# Mutating a nanobody against a Bacteroidota Fic family protein

The target was a Fic family protein from Bacteroidota, or possibly one domain of it.

Target sequence: MFPAARFLQVSMIEFENEILNNLLDKYEKFDSVFLTDIARVHAELLYIHPFREGNGRTARLLLNLMLRKNGWEILDFTKMNEELFEKYIFAVQSASMKNYQPMIEVIELLL

The binder was a 113-residue nanobody, numbered here sequentially along its chain rather than by an antibody scheme.

Starting sequence: QVQLVESGGGLVQPGRSLRLSCAASGYDVADYVMAWYRQAPGKQRELVASILLSGKPDYADSVKGRFTISRDNGKNTVYLQMNSLKPEDTAVYYCNVKGKNYWGQGTQVTVSS

The site combined target loops around F30 and W72 with helical residues such as L35, E108 and L109. The nanobody's CDR1 reached target K29 and F30, CDR2 lay near E108 and L109, and CDR3 ran alongside G71, W72 and E73. All structures and effects below are model predictions, unverified by experiment. Each mutant was compared with the parent sequence, the best design up to that point.

## V33P/L52F

The V33P/L52F mutant was predicted to bind much more weakly. In the parent, V33 in CDR1 touched target E108 and L111, and L52 in CDR2 touched E108. The mutant had no reliable placement on the target, so its contacts could not explain the loss.

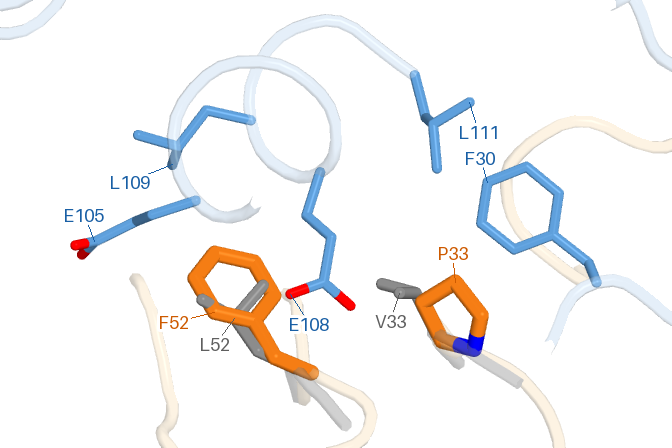
L52F and V33P near target F30, E105, E108, L109 and L111, with old side chains gray, new ones orange and target residues blue. Dashes in these pictures mark polar contacts in a single prediction; the text goes by what most predictions agree on, which may be fewer bonds.

## K56R/G99A

Predicted affinity was also far lower for K56R/G99A. K56 in CDR2 had sat near the like-charged target K87, and G99 in CDR3 had shared a backbone hydrogen bond with E73. Again the binding geometry was too uncertain to interpret.

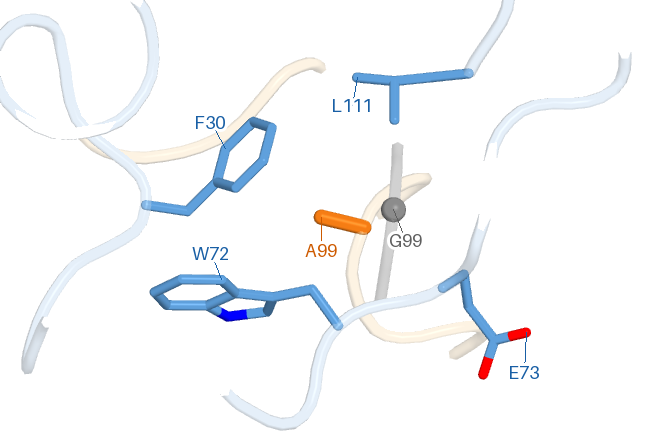
G99A near target F30, W72, E73 and L111.

## V33P/L52F/G99A

Together, V33P/L52F/G99A were predicted to bind more tightly, and this became the parent sequence. P33 kept target E108 and exchanged L111 for F30, while the larger F52 reached beyond E108 to E105 and L109. A99 kept the bond to E73 and added contact with F30. Elsewhere, binder D58 paired with target K87 and K56 moved away from it, though binder D31 lost its salt bridge to K29.

Adding G99A had rescued V33P/L52F, yet G99A had fared badly alongside K56R. Its value apparently depended on its partners.

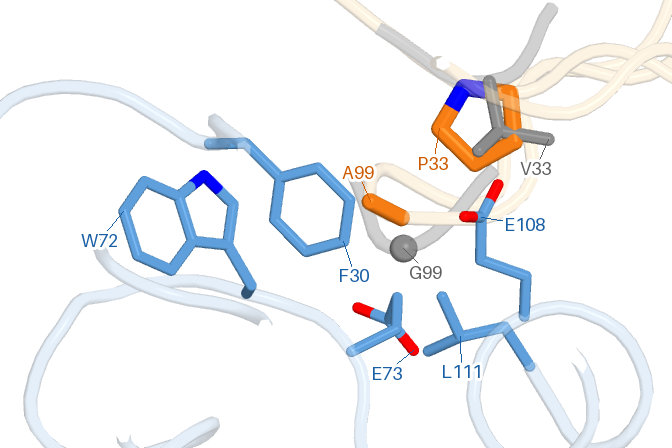
G99A and V33P near target F30, W72, E73, E108 and L111.

## K56R

K56R alone left predicted affinity about the same and was not kept. K56 now formed a salt bridge with target E105, and arginine preserved it, suggesting that either positive side chain served. A new hydrogen bond from binder Y37 to target K79 brought no evident benefit.

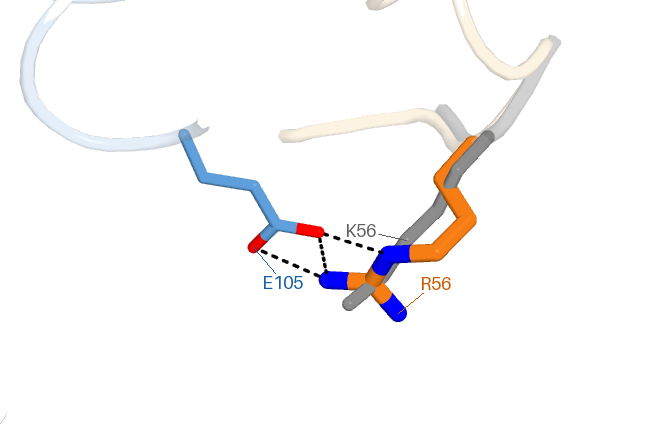
K56R beside target E105.

## S50Y/L53F/A99Q

With S50Y/L53F/A99Q, predicted affinity was much lower. S50 in CDR2 had only grazed target L109, L53 had rested against target F30, D31 and L35, and A99 against F30. All the replacements were bulkier, so crowding was plausible, but no dependable complex emerged to show it.

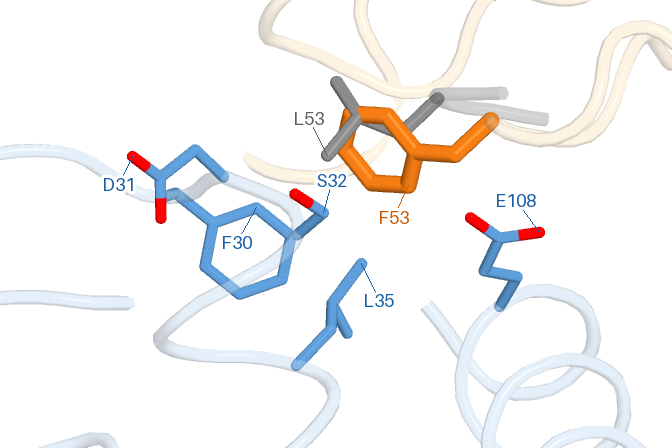
L53F near target F30, D31, S32, L35 and E108.

## S50F

The single mutation S50F was predicted to bind more tightly and was carried forward. Where serine had hardly reached the target, phenylalanine lay against E108 and L109. Its ring probably buried the leucine and the nonpolar stretch of the glutamate side chain. Binder K98 also shifted its hydrogen bonding from the backbone of those residues to that of L111.

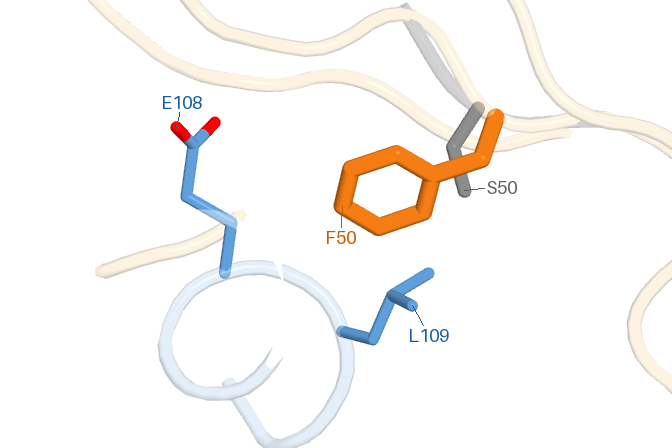
S50F beside target E108 and L109.

## Y32S/D58Y

Predicted affinity was higher for Y32S/D58Y, which became the parent sequence. Shrinking Y32 in CDR1 left only slight contact with target F30. In CDR2, Y58 traded the aspartate's salt bridge with K87 for contact with L109. Binder D31 regained target K29, P33 reached L111, and binder D61 moved away from the like-charged E83. Covering L109 may have outweighed the lost charge pair, but neither mutation was tested alone.

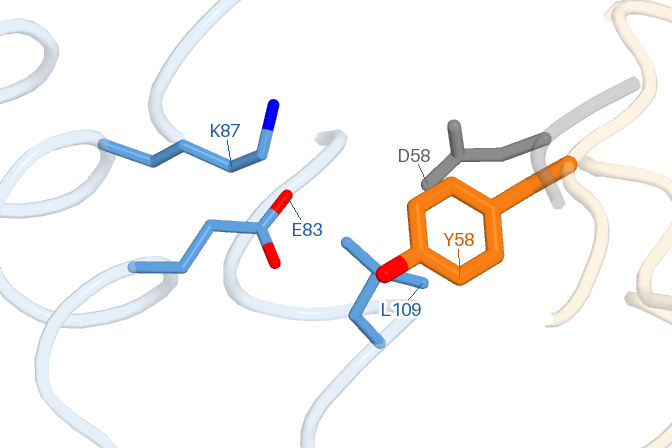
D58Y near target E83, K87 and L109.

## Y58F

Removing the hydroxyl with Y58F made no clear difference to predicted affinity, so tyrosine stayed. Both rings touched target L109, suggesting that the ring mattered more than its polar tip.

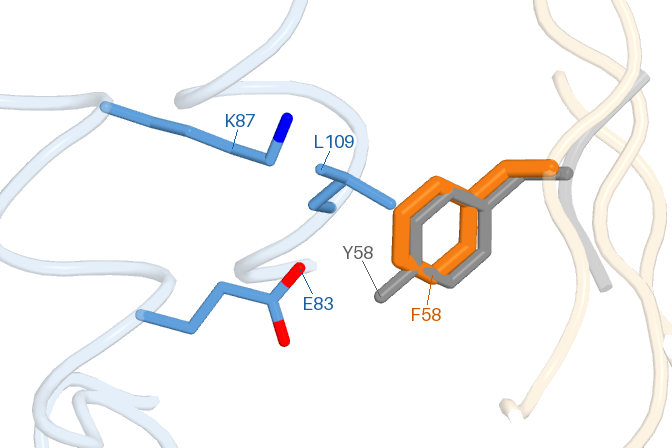
Y58F near target E83, K87 and L109.

## A99G

The reversion A99G was predicted to bind far more weakly. Glycine kept the backbone bond to target E73 but lost F30, and binder N101 lost contact with E73. Extra hydrogen bonds from binder K98 did not compensate. Alanine's methyl group probably filled space against F30, and may also have steadied CDR3, since glycine makes a backbone more flexible.

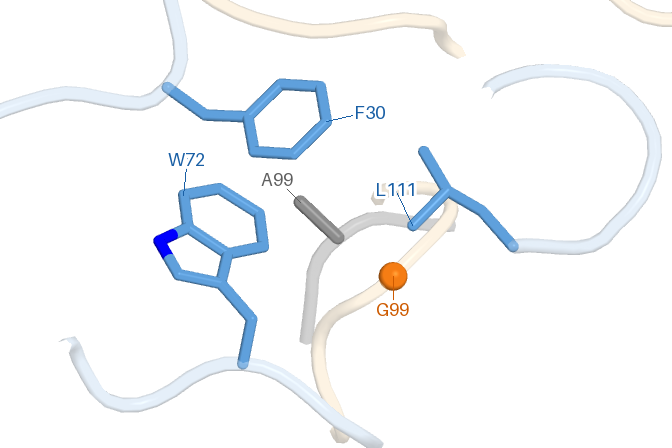
A99G near target F30, W72 and L111.

## K100R

For K100R, predicted affinity was essentially unchanged, and the parent was retained. Like lysine, arginine at this CDR3 position hydrogen-bonded to the backbone of target G71 and lay against W72. Both have a long stem and a hydrogen-bonding tip, which likely made them interchangeable.

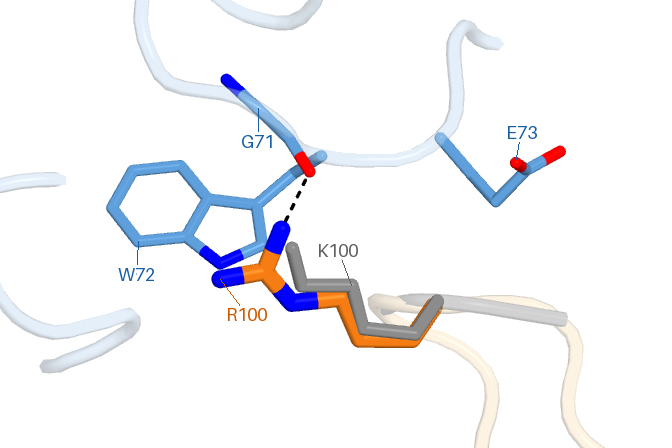
K100R beside target G71, W72 and E73.

## S32H/K100A

The S32H/K100A mutant was predicted to bind much more weakly. H32 reached target F30 and W72, more than serine had, but A100 lost the bond to G71 while still touching W72. Binder P33 also lost target L111. The missing hydrogen bond was a plausible cause, although histidine could have contributed.

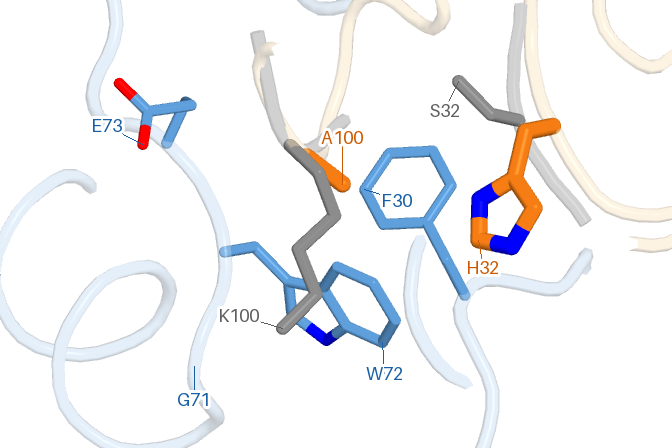
K100A and S32H near target F30, G71, W72 and E73.

## P33Y/F50S/F52L

Predicted affinity fell far lower with P33Y/F50S/F52L. Y33 kept target E108 and L111 but lost F30, S50 made no consistent contact, and L52 no longer reached L109. Undoing the favorable S50F probably explained part of the drop, while the share of the other mutations was unresolved.

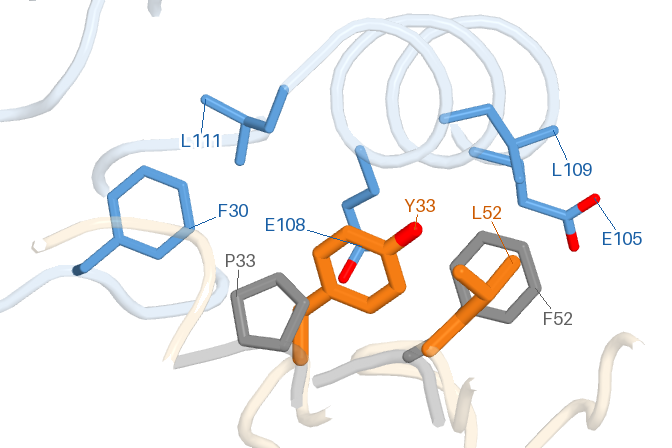
P33Y and F52L near target F30, E105, E108, L109 and L111.

## L53K/Y58F/N101F

L53K/Y58F/N101F was likewise predicted to bind much more weakly. K53 left target D31 and L35 for F30 and E108, hydrogen-bonding to the F30 backbone, and binder D31 lost its salt bridge with K29. F58 still touched target L109, and F101 in CDR3 touched E73 as asparagine had. Since Y58F alone was neutral, the likelier causes were lost hydrophobic contact at position 53 or a nonpolar ring beside the charged E73.

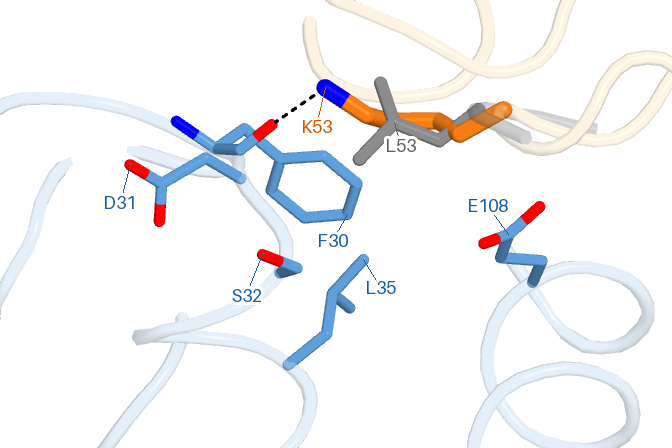
L53K near target F30, D31, S32, L35 and E108.

## D31N/P33G

With D31N/P33G, predicted affinity was lower, though less drastically. The uncharged N31 lost the salt bridge to target K29 and only brushed F30. G33 gave up proline's contacts with F30 and L111, scarcely reaching E108. Either CDR1 loss could have been responsible.

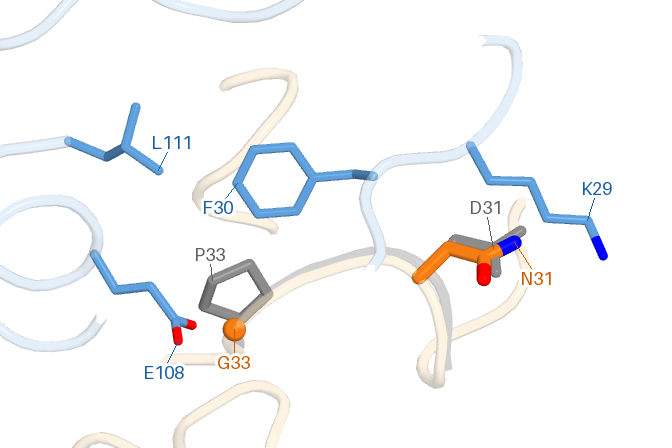
P33G and D31N near target K29, F30, E108 and L111.

## F50I/Y58F/A99F

The F50I/Y58F/A99F mutant was predicted to bind far more weakly. It replaced the ring covering target E108 and L109 with a branched side chain, and the methyl against F30 with a ring. The model could not place it reliably, so crowding at position 99 remained a guess.

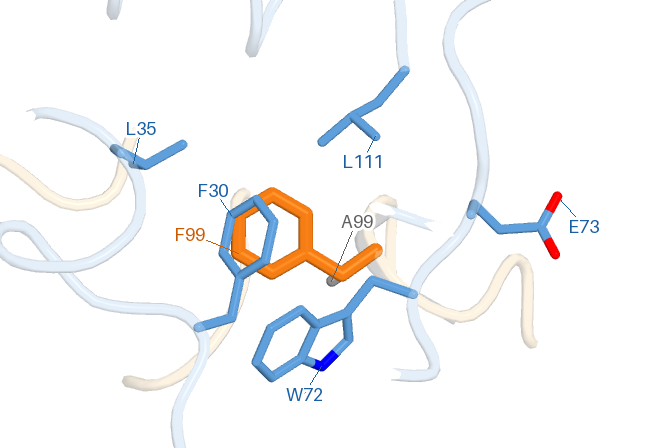
A99F, with the mutant laid onto the parent's pose, near target F30, L35, W72, E73 and L111.

## D31V/L53Y/Y58V

Predicted affinity was much lower for D31V/L53Y/Y58V. V31 could not pair with target K29, and the shorter V58 lost steady contact with L109. Y53 kept leucine's contacts and added target S32, so the losses at binder positions 31 and 58 offered the more obvious explanation.

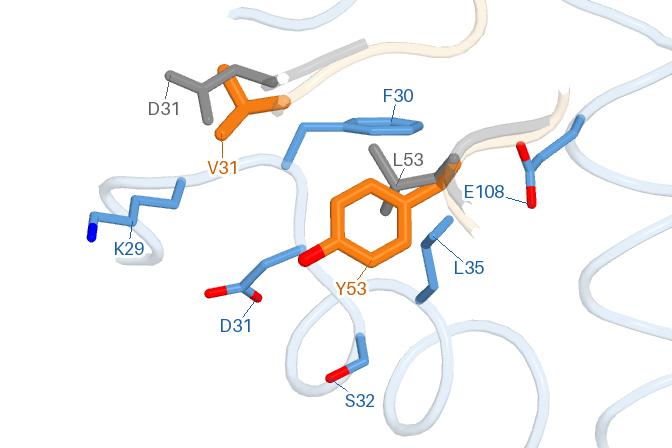
L53Y and D31V near target K29, F30, D31, S32, L35 and E108.

## The resulting design

The best design was the Y32S/D58Y mutant, which carried Y32S/V33P/S50F/L52F/D58Y/G99A relative to the start. It was predicted to bind far more tightly than the starting nanobody, with a confidently modelled interface.

Final sequence: QVQLVESGGGLVQPGRSLRLSCAASGYDVADSPMAWYRQAPGKQRELVAFIFLSGKPYYADSVKGRFTISRDNGKNTVYLQMNSLKPEDTAVYYCNVKAKNYWGQGTQVTVSS

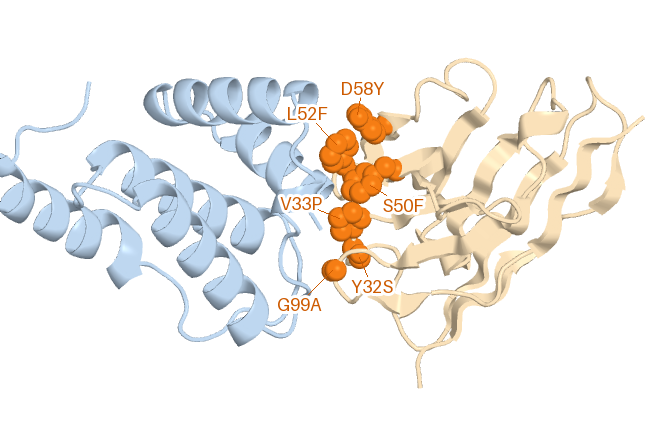
The whole final complex, with the target pale blue, the binder pale orange and side chains that differ from the start as orange spheres.

## What this target wants from a binder

The predictions favored aromatic cover over target E108 and L109, from phenylalanines at binder positions 50 and 52 and either tyrosine or phenylalanine at 58. Against target F30 they favored compact side chains, P33 and A99, with the backbone of 99 bonded to E73. Single mutations supported F50 and A99 most directly.

Around this core, the favored binder had D31 pairing with target K29, L53 against L35, and lysine or arginine at both 56, facing E105, and 100, facing G71 and W72. Binder K98 bonded to the backbone of target L111, but was never varied.

The predictions argued most clearly against serine at 50 and glycine at 99. Bulky residues at 99, replacing L53, removing the charge at 31, and shortening 58 or 100 also appeared unfavorable, but only in combination with other mutations, so those warnings were less certain.